Q: How does a small protein hold on to a sheet where greasy side chains lie among acidic ones, with a methionine-bearing loop alongside? That is the problem posed by this site on a mitochondrial glycoprotein family protein from rosids.

The target sequence is: MSAVFRSAHRQFQSYYSKILTRRLWERHCSPSRTTTISASLFTRPFVSSAVPKSPFDAITLRVLRNEIEYQSSYAPPHQPATMFNSFTVEDHPGMQWITLKGKFKDTEDIKIEATMFDGCESVPKFGDDCEGEEDLRLHISVLVDISKGDGSEDLEFVCSAWPDSLDVQKLYVLKRDRMLASHYMGPDFRKLSGAIQTKFREFLAERGIDKELAVFLHEYMMNKDRCELIRWFKSVESFVER

The starting 70-residue minibinder is: MRILSATPKDGFVAVILEHKGKEYEVRIPFEPESGSNDPEDWTDEDMSDYNLAVFRAERNLERYLEANPQ

In silico complex, binder last:
């Protein structure tokens, strides 16, 4: 069994656990991402740094340091790729997306922006005598913007990158020099004829945008998730320590 | 650039962004499967679609500003 297959299995179980933890936290701790939760933290007396740390703080620091050591030592992140085919890969440390940039036949500029894992779906297991468990497929959102020269409209594809496919969800025609506010946005791509859908999938494939990109992004985002998790733990540790 | 608001409307999200003292409105198509613009009614997929719409608003404003350096 290849290392790629075994790595995909670990990714599945790790991300599933994180998704469940995040959903429980969001449900019970914060109703809004834009709410000023930090203001309620300032209503508690916060004493000077000369005060001894509470038993809660000491336990919390030990847990955080153990987790940082585990993530850094047992399964360390590797150096992220800087290229995919002819696309240059730009990471944005601390952010939950990356950018790929490339050209096609010197006539088109292509910009791909892909999120970290932002969803999942359950898939039945087949062929194996598994204990009734379902596999979990992780999702990446992908925007593909294609421009020709200086005055034309751009195409923007909204795609779903699954571990084994790149599915087109929407296609928009955008004006480069105008906001989107009242433009006709077009029909749902999935409701277009099969012939049209096939031609646009071939259009993307000619530009190197197909399931191989989805495989690349899944491998990339699995590594980026580890990098960002370590960064986040270190930030929390720093806050608690001060 | 920062987001000032991102309000679900009928068929789109109205995202108000601020950049260098100027405000911009970007409207991104959004049709929740729940049929409701109340986040309490949203499925996990509806929430993901909303977050993607906000992400698209930022990316589209950046592209607009690059094309119109003003």
């Amino acid at each position: 069994m290849s290392a790629v297959f075994r790595s995909a299995h670990r990714q599945f179980q790790s991300y599933y656990s994180k998704i469940l933890t995040r959903r429980l936290w969001e449900r019970h701790c914060s109703p809004s991402r834009t709410t000023t939760i930090s203001a309620s933290l300032f209503t508690r007396p916060f004493v000077s740094s000369a005060v001894p740390k509470s038993p809660f703080d000491a336990i919390t620091l030990r847990v955080l340091r153990n987790e940082i050591e585990y993530q850094s030592s047992y399964a360390p992140p590797h150096q992220p790729a800087t290229m995919f085919n002819s696309f240059t890969v730009e990471d944005h440390p601390g952010m939950q997306w990356i950018t790929l940039k490339g050209k096609f036949k010197d006539t088109e500029d292509i910009k791909i922006e892909a999120t970290m894992f932002d969803g999942c779906e359950s898939v039945p297991k087949f062929g194996d005598d598994c204990e009734g468990e379902e596999d979990l497929r992780l999702h990446i959102s992908v925007l593909v913007d294609i421009s020709k020269g200086d005055g034309s409209e751009d195409l923007e594809f909204v795609c779903s990158a699954w571990p084994d496919s790149l599915d087109v969800q929407k296609l928009y025609v955008l004006k480069r020099d105008r906001m989107l506010a009242s433009h006709y946005m077009g029909p749902d791509f999935r409701k277009l004829s099969g012939a049209i859908q096939t031609k646009f999938r071939e259009f993307l494939a000619e530009r190197g945008i197909d399931k191989e990109l989805a495989v690349f992004l899944h491998e990339y985002m699995m590594n980026k998730d580890r990098c960002e998790l370590i960064r986040w733990f270190k930030s929390v540790e720093s806050f608690v320590e001060r | 650039m920062r987001i000032l608001s991102a309000t679900p409307k009928d068929g789109f999200v109205a995202v108000i962004l601020e950049h260098k003292g100027k405000e911009y409105e970007v409207r991104i198509p959004f049709e929740p499967e729940s049929g409701s613009n109340d986040p309490e009614d949203w499925t996990d997929e509806d929430m993901s679609d909303y977050n993607l719409a906000v992400f698209r608003a930022e990316r589209n404003l950046e592209r607009y500003l690059e094309a119109n350096p003003q």

A: Every structure and effect discussed here is a model's prediction, plausible but untested by experiment. At the start, the binder's helix lays Phe55 against target Trp97 and Leu143, while its Arg56, Arg59 and Arg63 pair with target carboxylates. Its third strand meets the target loop.

Q: What happens with W42F and E62D?

A: This candidate is expected to be a stronger binder and becomes the parent sequence. Neither position, in a loop and the helix respectively, has a lasting target contact before or after. The binder shifts, bringing its Val26 against target Leu180 and giving its Arg27 a backbone hydrogen bond to target Ser182. The benefit seems indirect and cannot be assigned to either swap.

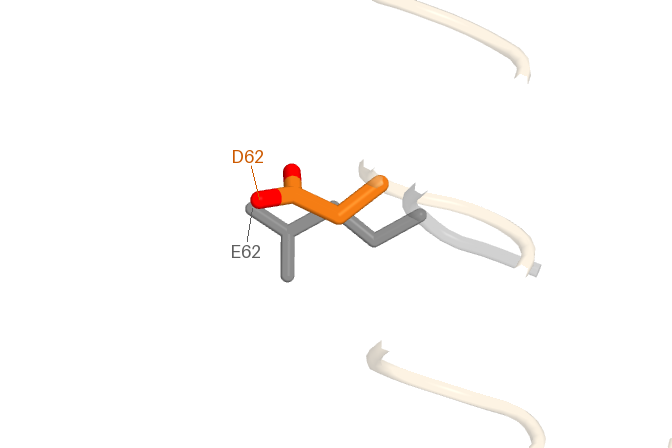
E62D is shown with the old side chain gray and the new one orange; target residues, blue in close-ups, are too distant to appear here. Throughout, dashed lines are the polar contacts of just the one model drawn; the description keeps to bonds found in a majority of the models.

Q: What about E25D with R59W?

A: A far weaker binder is expected, so the parent sequence stays. Binder Glu25 only grazes the target, but helix residue Arg59 lies against target Trp97 and Leu143 and forms a salt bridge with Glu113. The candidate cannot be placed reliably. Losing that charge pair is a plausible cause, though the swaps come together.

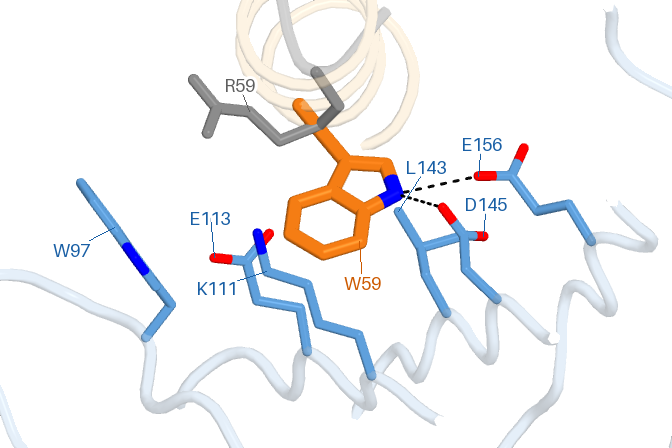
R59W is shown with target Trp97, Glu113 and Leu143.

Q: And E40D with R56M?

A: This is expected to be a much weaker binder and is dropped. Binder loop position 40 has no steady contact. On the helix, Met56 keeps the packing against target Leu143 and Tyr172 but cannot form arginine's salt bridge to Glu156. Binder Arg59 picks up that acid, while Arg27 loses its backbone bonds to the target loop. That rearrangement may explain the cost.

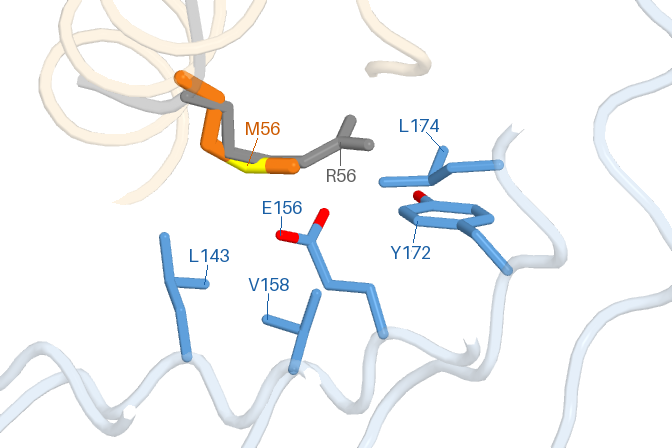
R56M is shown with target Leu143, Glu156, Val158 and Tyr172.

Q: How do R27E and E40D fare?

A: They are expected to give a weaker binder and are not kept. On the binder's third strand, Glu27 retains the backbone bond to target Leu180 but loses the one to Ser182, suggesting that side chains influence even backbone pairing. Binder Arg63 also loses its bridge to target Asp145, while position 40 still makes no contact.

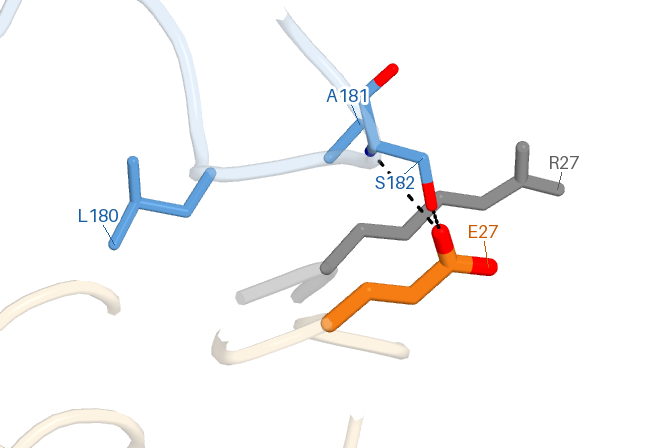
R27E is shown with target Leu180, Ala181 and Ser182.

Q: What do R2W and R59D do?

A: The candidate is expected to be a far weaker binder and is set aside. No dependable bound arrangement emerges. Binder Arg2, on the first strand, has no target partner to lose, whereas Asp59 puts a negative charge where arginine pairs with target Glu113. Repulsion is a reasonable inference.

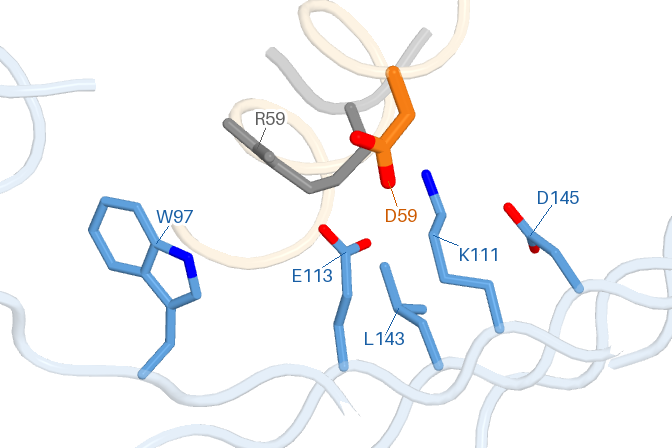
R59D is shown with target Trp97, Glu113 and Asp145.

Q: And F30V with P39H?

A: A much weaker binder is expected, leaving the parent sequence unchanged. Both are binder loop positions: Phe30 just brushes target Met185, and Pro39 has no stable contact. The candidate's placement is uncertain, and these sparse contacts do not explain why.

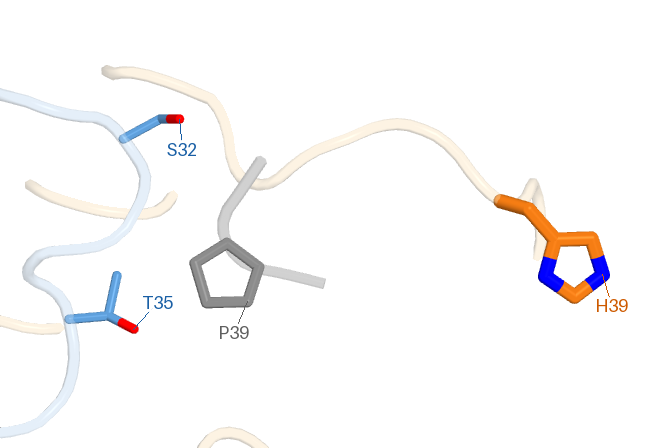
P39H, with the variant laid onto the parent sequence's pose, is shown with target Ser32 and Thr35.

Q: What follows from A6S and Y50N?

A: This pair is also expected to make a far weaker binder and is discarded. Neither binder position, on the first strand and the helix, steadily touches the target in either form. The binder moves, but the contacts offer no explanation.

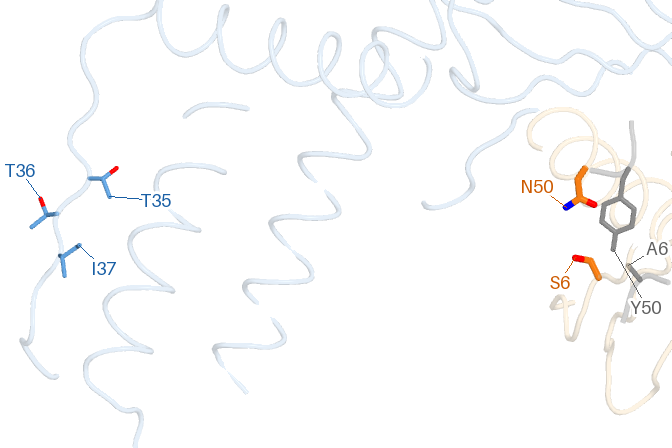
Y50N and A6S are shown with target Thr35, Thr36 and Ile37.

Q: How about L4V with P29I?

A: The expectation is a weaker binder, so neither swap stays. Binder position 4 makes no contact. Pro29, on the third strand, rests against target Ser182, His183 and Met185, whereas isoleucine meets Tyr184 and Met185. Binder Glu31 also parts from target Met185. Proline's compact ring may fit this loop better.

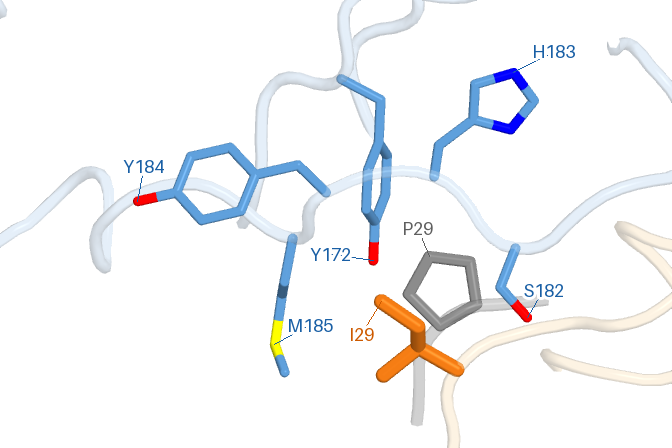
P29I is shown with target Ser182, His183, Tyr184 and Met185.

Q: What about I3M with R63H?

A: This candidate is expected to be a much weaker binder and is dropped. Binder position 3, on the first strand, stays out of contact. On the helix, His63 keeps touching target Met179 but loses arginine's bridges to Asp145 and Asp154, probably because histidine is shorter and mostly uncharged. Other helix packing is lost as the binder shifts.

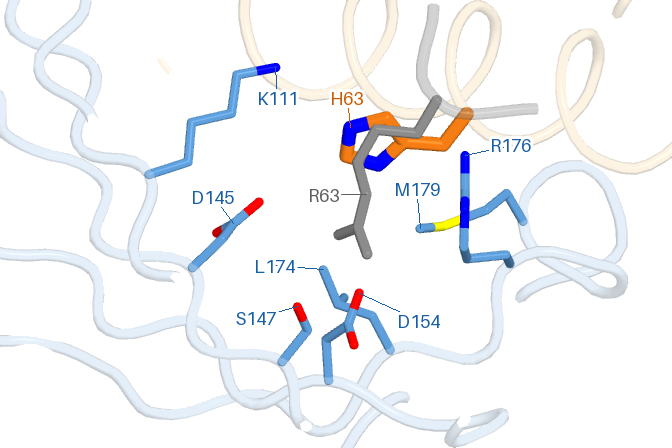
R63H is shown with target Asp145, Asp154 and Met179.

Q: And P29Y with M47Y?

A: A weaker binder is expected, and the parent sequence stands. Binder helix position 47 has no steady contact either way. Tyr29 keeps only target Met185 among proline's partners, and binder Tyr64 leaves target Met179. As with isoleucine, a larger residue seems to sit less well against the loop.

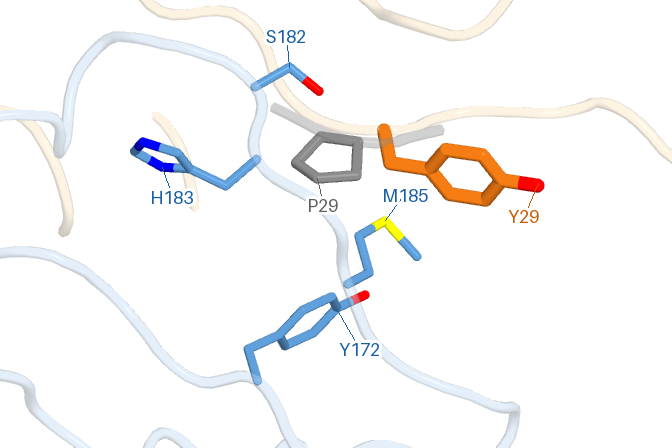
P29Y is shown with target Ser182, His183 and Met185.

Q: What happens with R56I and N60H?

A: The result is expected to be a stronger binder and becomes the parent sequence. On the helix, Ile56 keeps target Leu143 but gives up Tyr172 and the Glu156 salt bridge. One turn along, where Asn60 touches only target Met179, His60 also meets Leu174 and hydrogen-bonds to Glu156. Histidine may take over as that acid's polar partner, which would fit the contrast with R56M, although neither swap is isolated.

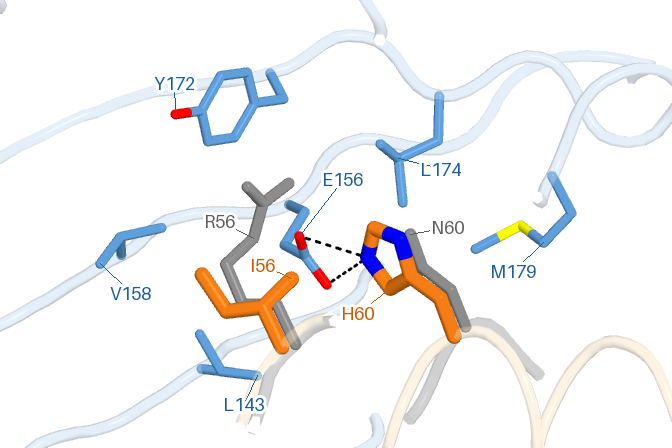
N60H and R56I are shown with target Leu143, Glu156, Leu174 and Met179.

Q: How do D44I and I56V fare?

A: They are expected to produce a far weaker binder and are not kept. Binder helix position 44 trades target Phe5 for Tyr15 and Cys120, while Val56 keeps target Leu143 and adds Val158. Binder Val26 and Arg27 lose their hold on target Leu180, and binder Glu45 approaches the like-charged target Glu121. The new hydrophobic side chain may draw the binder into a poorer position.

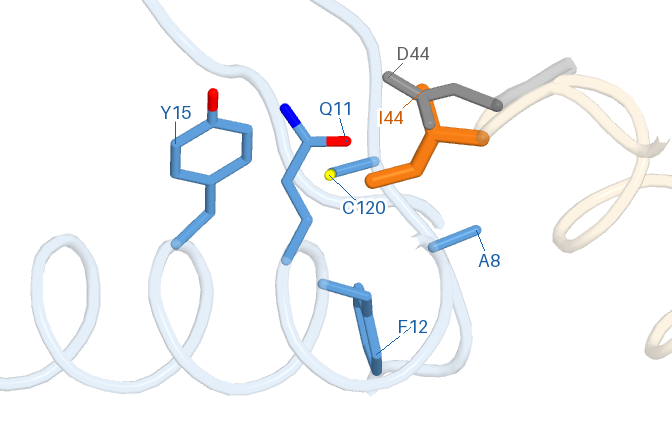
D44I, with the old binder laid onto the new pose, is shown with target Phe12, Tyr15 and Cys120.

Q: What do R27Y and R63W do?

A: This candidate is expected to be a weaker binder and is set aside. Binder Tyr27 still touches target Ser182 but lacks the backbone bonds to the loop. Trp63 lies against target Lys111, Asp145 and Met179 without arginine's salt bridges. Aromatic packing apparently does not repay the lost polar bonds.

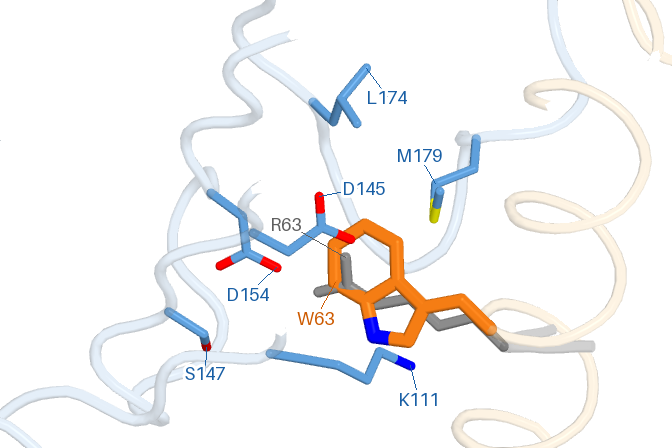
R63W is shown with target Lys111, Asp145, Asp154 and Met179.

Q: And I3L with F55W?

A: Binding is expected to be about the same, so the parent sequence stays. Binder position 3 remains out of contact. Trp55 keeps phenylalanine's target partners, Trp97, Thr115 and Leu143, and adds Glu113 and Ala114. However, the binder's strand loses its contacts with target Leu180, so gains and losses may cancel.

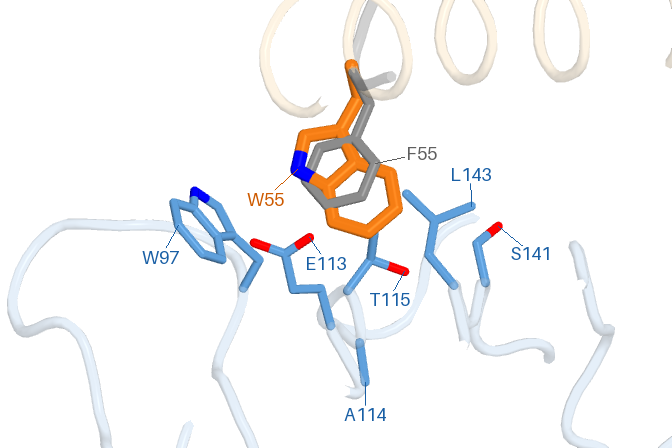
F55W is shown with target Trp97, Glu113, Thr115 and Leu143.

Q: What about T43V with Y64E?

A: A weaker binder is expected, and both swaps are dropped. Binder loop position 43 has no lasting contact. Tyr64, on the helix, covers target Met179 and Leu180, while glutamate reaches only Leu180, from which the binder's strand also withdraws. A carboxylate probably suits this greasy pair less well than a ring.

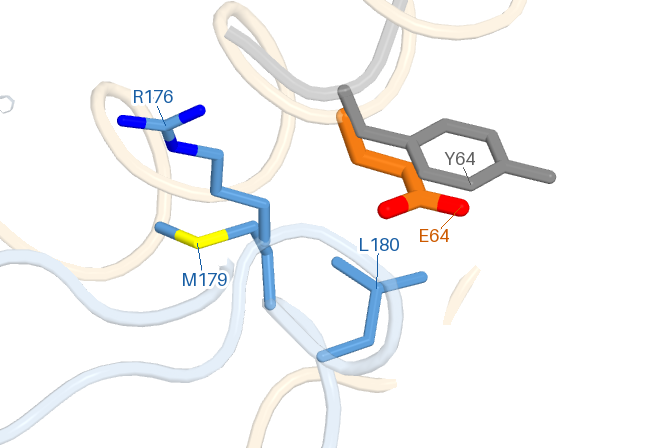
Y64E is shown with target Arg176, Met179 and Leu180.

Q: How about I3Q with N51M?

A: This is expected to be a comparable binder and is not carried forward. Binder position 3 again makes no contact. On the helix, Met51 just brushes target Arg23, where asparagine has no steady partner, and this seems to add little.

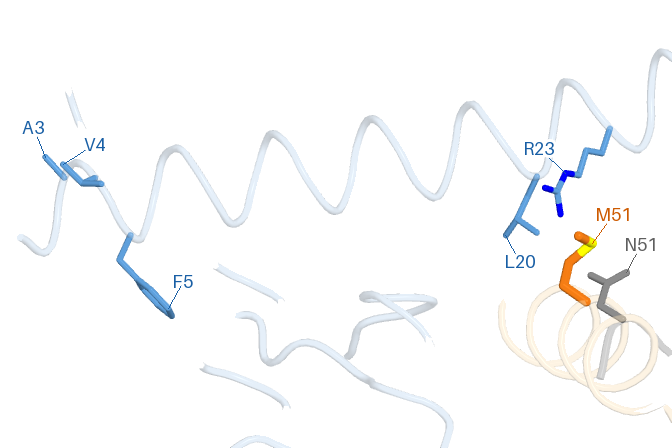
N51M is shown with target Phe5, Leu20 and Arg23.

Q: And I3R with E25F?

A: Expected binding is essentially unchanged, and the parent sequence stays. Binder Arg3 finds no partner, and strand position 25 goes from skimming target Leu180 to skimming Ala181. The shifted binder gains packing against target Met185 but loses contacts with Leu180 and Leu143, and its Asp62 nears target Glu113. These changes may offset one another.

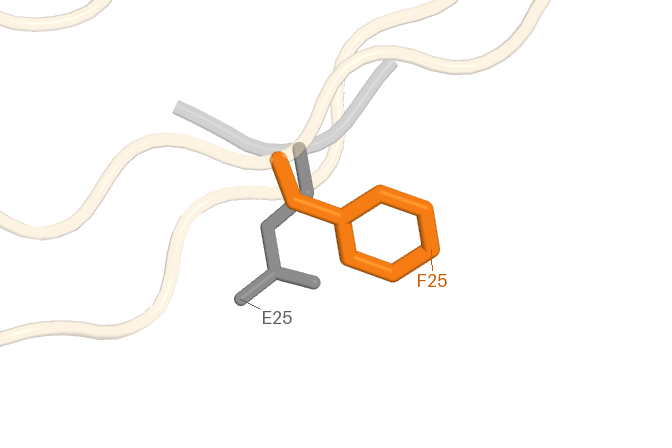
E25F is shown with no target residue near enough to draw.

Q: Which design comes out best overall?

A: The one carrying W42F, R56I, N60H and E62D. It is expected to be a far stronger binder than the start, and its interface is modelled with confidence.

Its sequence is: MRILSATPKDGFVAVILEHKGKEYEVRIPFEPESGSNDPEDFTDEDMSDYNLAVFIAERHLDRYLEANPQ

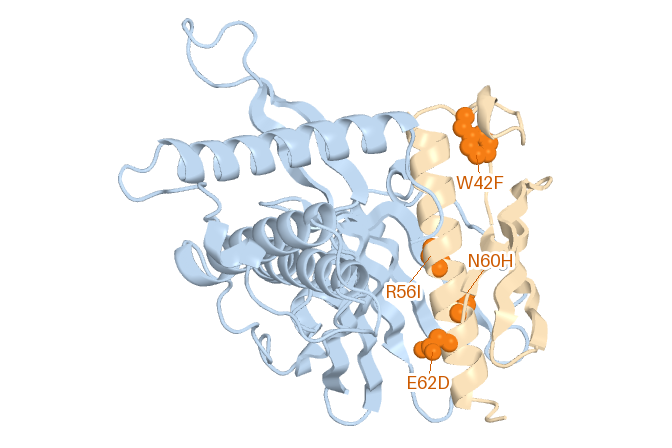
The whole final complex is shown with the target pale blue, the binder pale orange and the side chains that differ from the start as orange spheres.

Q: What does this target want from a binder?

A: The predictions favor a helix that serves both the greasy and acidic parts of the sheet. That means an aromatic residue at binder position 55 against target Trp97 and Leu143, Arg59 for target Glu113, and Arg63 for target Asp145 and Asp154. Hydrophobic Ile56 is favored in company with His60, which hydrogen-bonds to target Glu156.

Along the target loop, they favor binder Val26 and Tyr64 for nonpolar packing, Arg27 with its backbone paired, and compact Pro29. They argue against replacing binder Arg59 or Arg63, enlarging position 29, or putting acids at 27 or 64, though each lesson rests on paired swaps. Positions without target contacts also call for care, since changing them can move the whole binder.